Engineer: The target is an acyl carrier protein from Actinomycetes: MTIADIIKDILVTKLYVESSPDEIALDDHFHRDLGVDSLGFVELRYQVEEKFGISVSDDDFNPENFMSIGTLVAYIEKAQTAAVPAVK

The starting design is a 91-residue minibinder: SEEREERLKRRMVRAYENLVKAAKKLLEGGDEDDEENIRFVRWVLDLISDLLAILAEQIEESEDDPEEQEFYIEMYEELAEIYAELAKLLQ

Computed backbone of the complex, before any changes:
């Protein structure tokens, strides 16, 4: 499963977005297009941390990262790289 | 159902905590000349506004449980104060 597939699953199963996974696109905006409200954004932050094993700092919980599925995927990819320490 | 109500309450508390923290950080943050800062402030204001509406509904729905109602009123009042302070950054 891709990061995008996991985010779409979160949107449907945890945030109860009315769109089906097949109808959700990477450039859909969470608020404008998918109707995510304040409870949904905070739940999305939590689910992203749990599903991907990363920490979403207060500075990263922002409108650029949480604009659309595509921007959130890009953020998660960067955070996963930073979150995996080089253990020797 | 009781399980659905408990989930809603936990999500409201978490949202309250997250938004208060985000707003206080923006109030400490500095200069409002930055377009990214302005968008962040507007975004947090929108999220607080959403939560205020949800809390107002819960306050109305909890009239029969004064302890629970007071819990929601306290969150509402703090968020409303923070909203007003944060909104000043947009002039």
């Amino acid at each position: 499963m891709t990061i995008a597939d996991i985010i779409k699953d979160i949107l449907v199963t945890k945030l109860y977005v009315e769109s089906s996974p097949d109808e959700i696109a990477l450039d859909d905006h969470f608020h404008r297009d998918l109707g995510v409200d304040s409870l949904g954004f905070v739940e999305l932050r939590y689910q992203v941390e749990e599903k991907f094993g990363i920490s979403v700092s207060d500075d990263d919980f922002n409108p650029e990262n949480f604009m659309s599925i595509g921007t959130l995927v890009a953020y998660i990819e960067k955070a996963q790289t930073a979150a995996v320490p080089a253990v020797k | 159902s009781e399980e659905r109500e408990e989930r809603l309450k936990r999500r409201m508390v978490r949202a309250y905590e997250n938004l208060v923290k985000a707003a206080k950080k923006l109030l400490e943050g500095g200069d409002e000349d930055d377009e990214e800062n302005i968008r962040f402030v507007r975004w947090v204001l929108d999220l607080i506004s959403d939560l205020l509406a949800i809390l107002a509904e819960q306050i109305e729905e909890s009239e029969d449980d004064p302890e629970e109602q007071e819990f929601y009123i306290e969150m509402y009042e703090e968020l409303a104060e923070i909203y007003a302070e944060l909104a000043k950054l947009l002039q």

Where do they meet?

Analyst: The binder's first helix runs past target L39, V42, R45, Y46, D58 and D59. Its second faces target S38, L39, F41, F66 and the loop from F61 to E64. Every structure and binding effect here is a model's prediction, with no experiment behind it.

Engineer: Binder F40 rests on target F61, N62 and P63. What does F40S do to binding?

Analyst: Predicted binding weakens. Serine only grazes target N62 and P63, probably too small to cover the loop as the ring does.

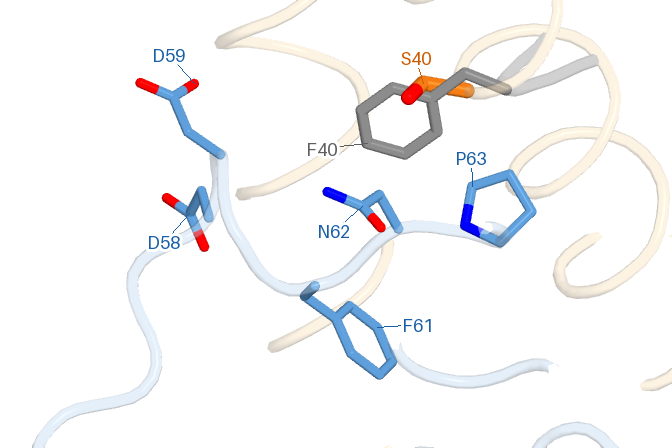
F40S beside target F61, N62 and P63, with the old side chain gray, the new one orange and target residues blue. Dashes in these pictures mark polar contacts in a single prediction; the description keeps to bonds found in a majority of the models.

Engineer: Binder L47 lies against target S38 and F41, with a backbone hydrogen bond to S38. How does L47T together with F40L stack up against the starting design?

Analyst: Far behind, with no reliable pose predicted. Both substitutions shrink hydrophobic contact residues, but their effects can't be separated.

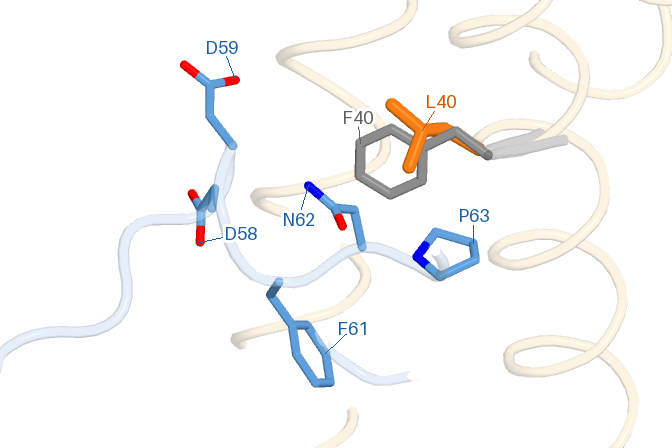
F40L near target F61, N62 and P63.

Engineer: Binder K25 forms a salt bridge with target D59, and W43 nestles against target F41, F61, N62, P63 and F66. Would K25R with W43N compromise the hold?

Analyst: Severely, by prediction, and the pose becomes uncertain. Arginine keeps the charge, so I suspect the small, polar asparagine in an aromatic patch, though neither substitution is isolated.

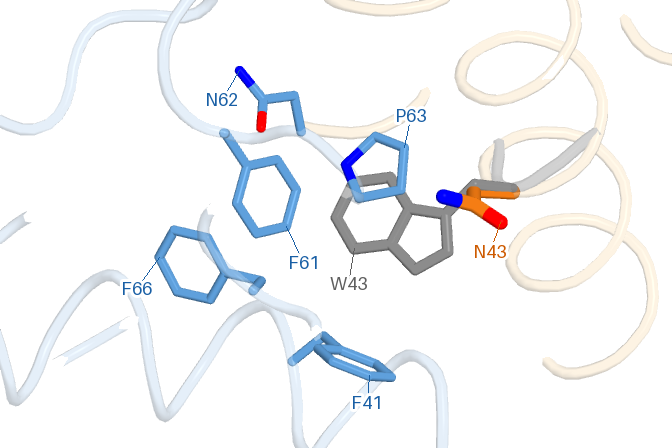
W43N, overlaid on the earlier pose, near target F41, F61, P63 and F66.

Engineer: Binder M12 contacts target L39. What follows from M12V?

Analyst: Predicted binding strengthens, making this variant the working design. Valine only brushes target L39, while binder R11 now settles against it. The shorter side chain may allow a better local fit, but the contacts don't establish why.

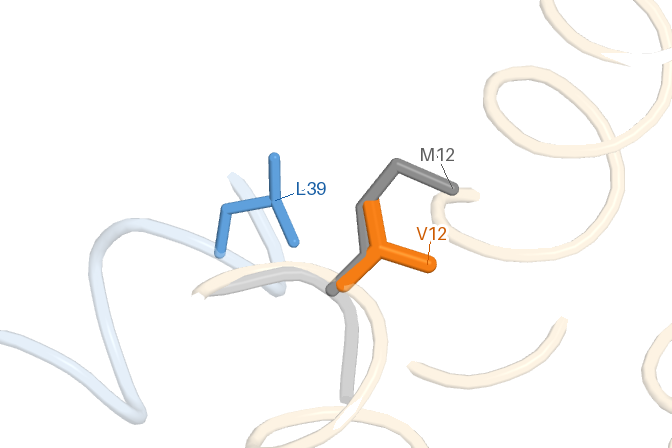
M12V beside target L39.

Engineer: How does K25M, replacing the lysine paired with target D59, compare with the working design?

Analyst: It comes out ahead in the predictions and is carried forward. Methionine lies along target D58 and D59. An exposed salt bridge often contributes little because water competes for the charges, so this packing may be worth more.

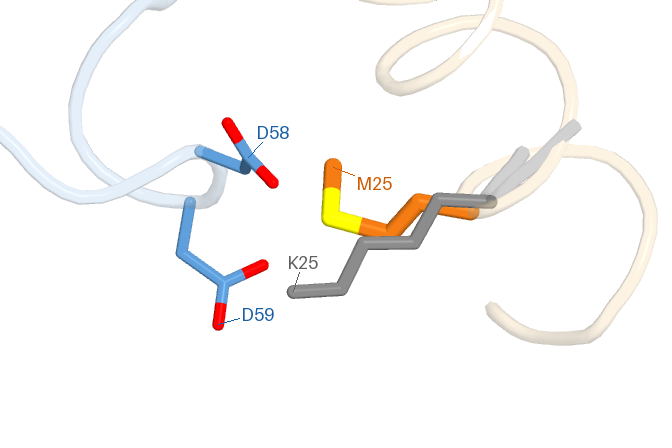
K25M beside target D58 and D59.

Engineer: Binder E28 has no stable contact, while W43 sits in the target's aromatic patch. Would E28A with W43F loosen the hold?

Analyst: Likely so, in the model. A28 stays out of contact. F43 keeps target F41, N62 and P63 but loses F61 and F66, although binder L47 picks up F61. The smaller ring is the likelier cause, but E28A comes with it.

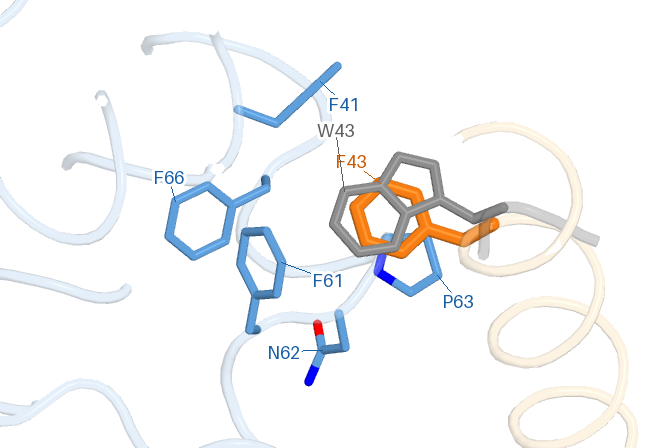
W43F among target F41, F61, N62, P63 and F66.

Engineer: In the working design, binder R14 leans on target V42 and Y46 and forms a salt bridge with E43. What is the effect of R14K with F40Y, at the ring covering the target loop?

Analyst: Predicted binding becomes much weaker. Binder K14 retains only target Y46. Y40 keeps its loop contacts and adds hydrogen bonds to the backbone of target D58 and F61. Either substitution could be responsible, and extra hydrogen bonds evidently guarantee nothing.

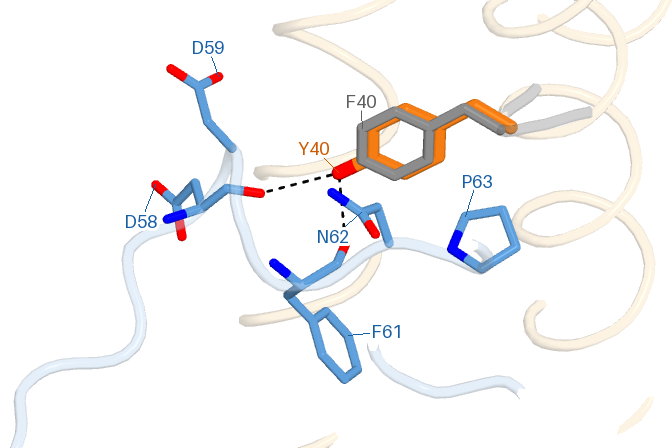
F40Y beside target D58, F61, N62 and P63.

Engineer: Neither A22 nor D46 of the binder touches the target consistently. Where does A22V with D46W stand against the working design?

Analyst: Ahead, by prediction, so both are kept. V22 meets target D58, and W46 spreads over target H31, D37 and F41. Binder N18 and L47 also gain packing on target R45 and F61, respectively. Burying more surface probably helps, as might removing an acid near target D37, but the credit can't be divided.

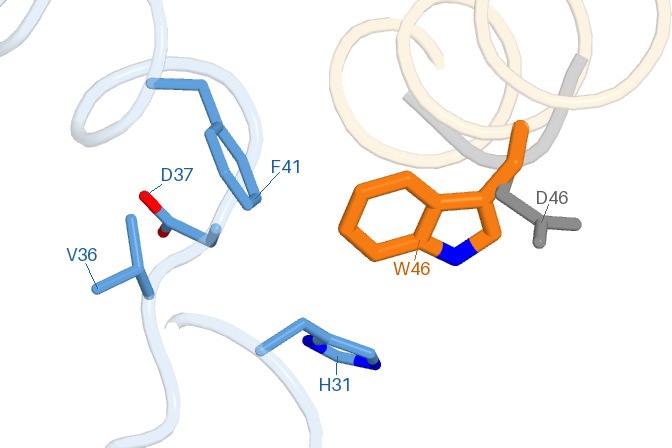
D46W near target H31, V36, D37 and F41.

Engineer: Binder L51 makes a backbone hydrogen bond to target S38. Would L51F undermine the hold?

Analyst: Unlikely; the predicted hold is about the same, so L51 stays. The hydrogen bond persists and the ring reaches target L39, which binder V12 stops packing against. Binder R11 gains a salt bridge with target E43. Gains and losses may cancel.

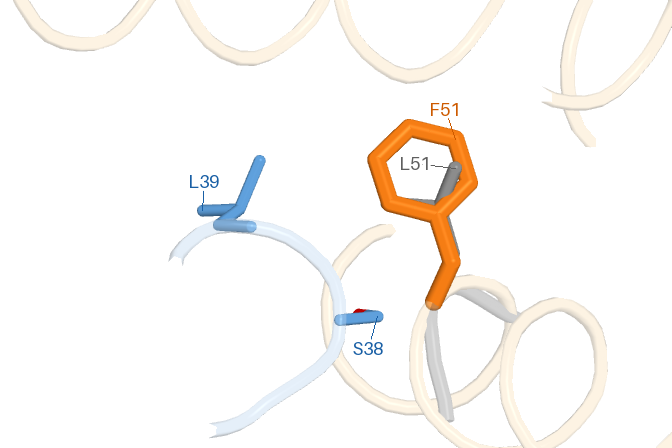
L51F beside target S38 and L39.

Engineer: Binder R11 rests against target L39. What does R11K change?

Analyst: Essentially nothing in predicted binding, and it isn't adopted. Lysine only skims the target's K14, Y16, L39 and E43, suggesting that arginine's packing here contributes little.

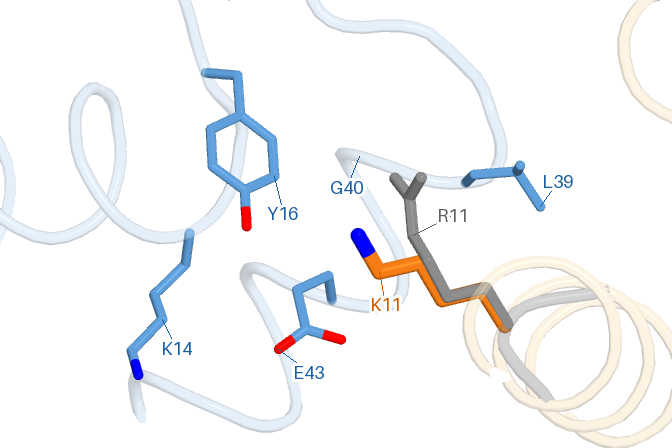
R11K near target K14, Y16, L39 and E43.

Engineer: How does R14Y fare, given that binder R14 contacts target V42, E43 and Y46?

Analyst: Roughly level in the model, so R14 remains. Tyrosine covers target V42 and Y46 without the salt bridge, and binder N18 loses its packing on target R45. The charge looks dispensable when that surface stays covered.

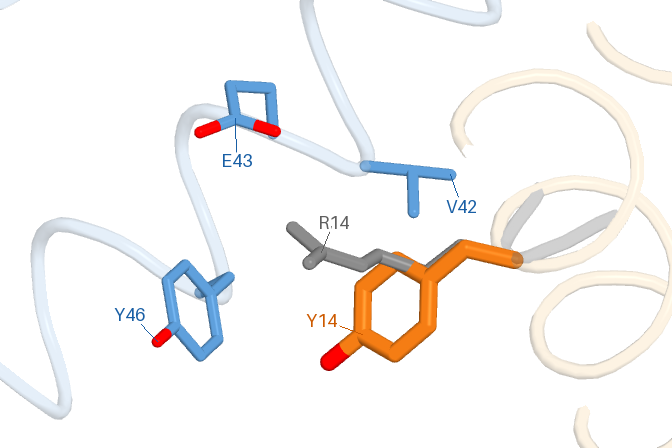
R14Y beside target V42, E43 and Y46.

Engineer: Binder N18 touches target V42 and R45 and hydrogen-bonds to R45 and Y46. Would N18V cost it any grip?

Analyst: Probably not; predicted binding is similar, and the working design stands. Valine sits against target V42 and F61, so nonpolar contact may make up for the missing hydrogen bonds.

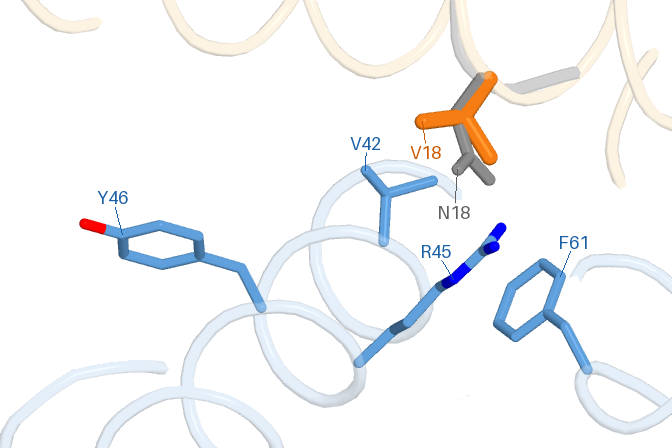
N18V among target V42, R45, Y46 and F61.

Engineer: Binder F40 now spans target D59, F61, N62 and P63, and W46 covers target H31, D37 and F41. What consequence does F40L with W46Q have?

Analyst: A large drop in predicted binding. L40 keeps only target N62, and Q46 offers just a hydrogen bond to target H31. Binder M25 slips off target D59. Binder D50 leaves the like-charged target D37 but loses its bond to the S38 backbone, while binder L47 gains a backbone bond to S38. Lost aromatic coverage is the probable cause, though each position's share is unknown.

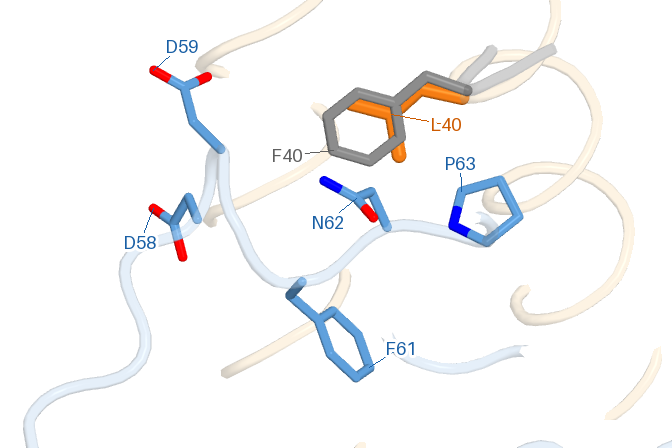
F40L near target D59, F61, N62 and P63.

Engineer: How does F40W, at that same loop-covering position, measure up to the working design?

Analyst: About even, by prediction, so F40 stays. Tryptophan preserves the packing and adds a hydrogen bond to the backbone of target F61, while binder N18 loses its packing on target R45. Phenylalanine apparently covers enough already.

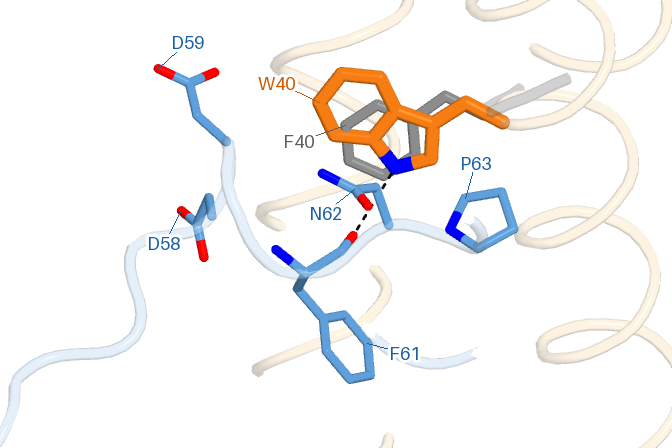
F40W beside target D59, F61, N62 and P63.

Engineer: Would N18T, replacing the asparagine bonded to target R45 and Y46, weaken the hold?

Analyst: Unlikely; the modelled hold is much the same, and N18 is retained. Threonine meets target V42 and F61 as valine does, perhaps through their shared branched shape. Binder R11 shifts from target L39 to E43.

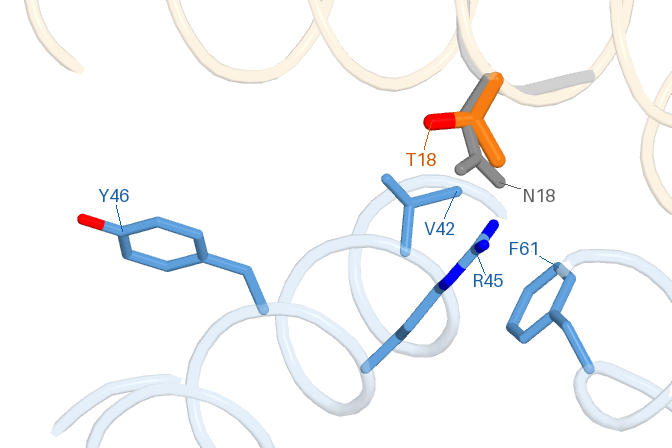
N18T among target V42, R45, Y46 and F61.

Engineer: And what does lengthening that asparagine with N18Q do?

Analyst: Predicted binding hardly changes, and neither does the working design. Glutamine keeps the contact with target V42 and the hydrogen bond to R45, but not the one to Y46. Touching V42 is what every residue tried here has in common.

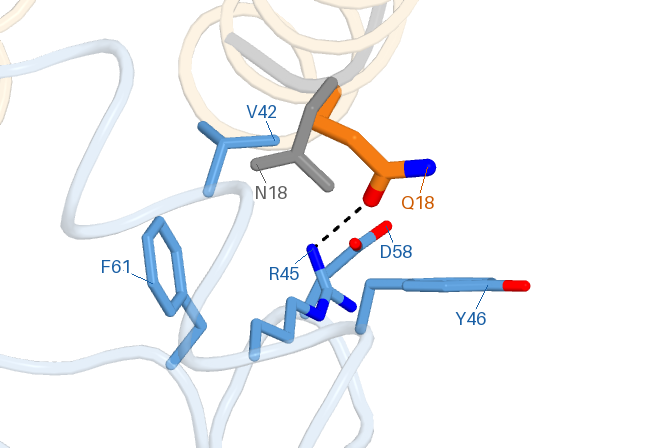
N18Q near target V42, R45 and Y46.

Engineer: Binder D65 lies in a loop with no lasting target contact. How does D65H compare?

Analyst: Level in the predictions, and it isn't taken up. Histidine makes no stable contact either, presumably being too far from the interface to matter.

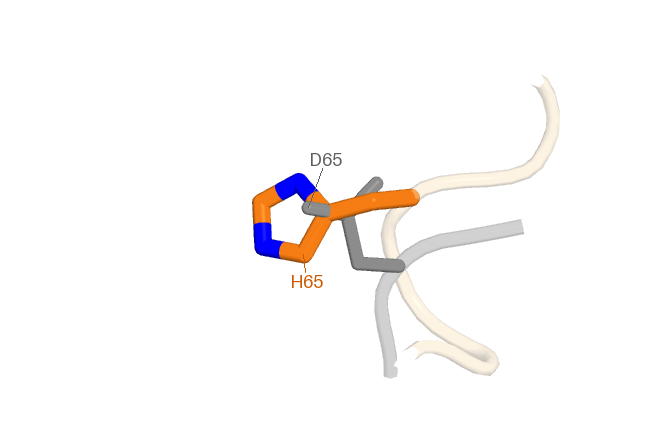
D65H, with no target residue close enough to show.

Engineer: Would R11M, replacing the arginine against target L39, compromise the hold?

Analyst: Unlikely; predicted binding stays about the same, so R11 remains. Methionine also lies against target L39, suggesting this position needs no charge.

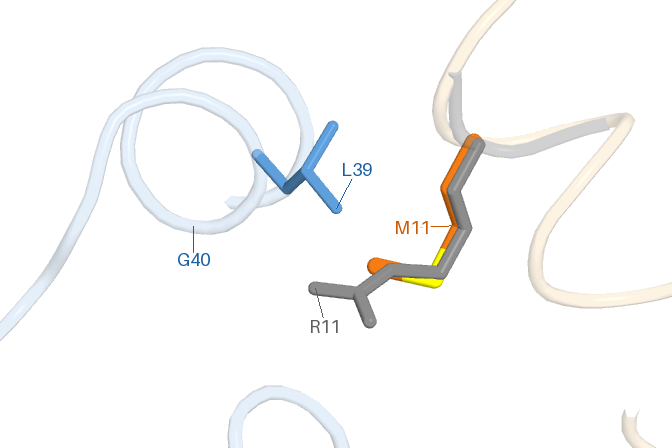
R11M beside target L39 and G40.

Engineer: Which design is best overall?

Analyst: The one carrying M12V, A22V, K25M and D46W. Its modelled interface is confident, and it is predicted to bind far better than the start.

Its sequence is: SEEREERLKRRVVRAYENLVKVAKMLLEGGDEDDEENIRFVRWVLWLISDLLAILAEQIEESEDDPEEQEFYIEMYEELAEIYAELAKLLQ

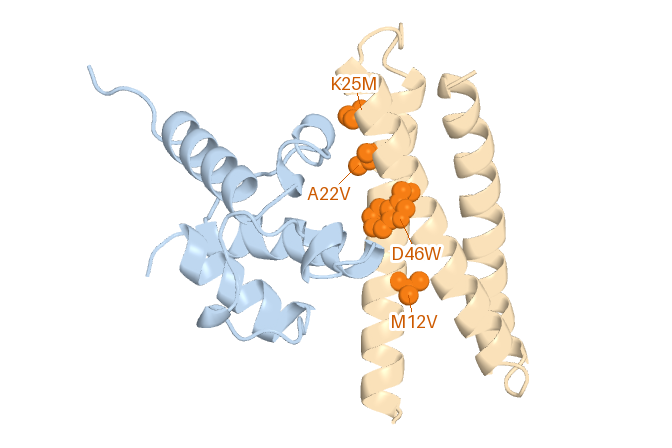
The final complex, with the target pale blue, the binder pale orange and side chains that differ from the start as orange spheres.

Engineer: What does this target want from a binder?

Analyst: The predictions favor broad aromatic coverage from the second helix. Binder position 40 suits phenylalanine or tryptophan over the target's F61 to P63 loop. Position 43 appears to need tryptophan to reach across target F41, F61 and F66, with L47 alongside. Tryptophan at 46 extends the cover to target H31 and D37, although the evidence for 43, 46 and 47 comes from paired substitutions.

On the first helix, they favor valine at 12 near target L39, methionine at 25 along target D58 and D59, and valine at 22, seen only together with W46. Arginine or tyrosine serves at 14 over target V42 and Y46. Positions 11, 18 and 51 tolerate the alternatives tried, without gain.

The predictions argue against shrinking the aromatic residues or replacing them with small polar ones, against pairing R14K with F40Y, and against giving up well-packed surface for a hydrogen bond or salt bridge.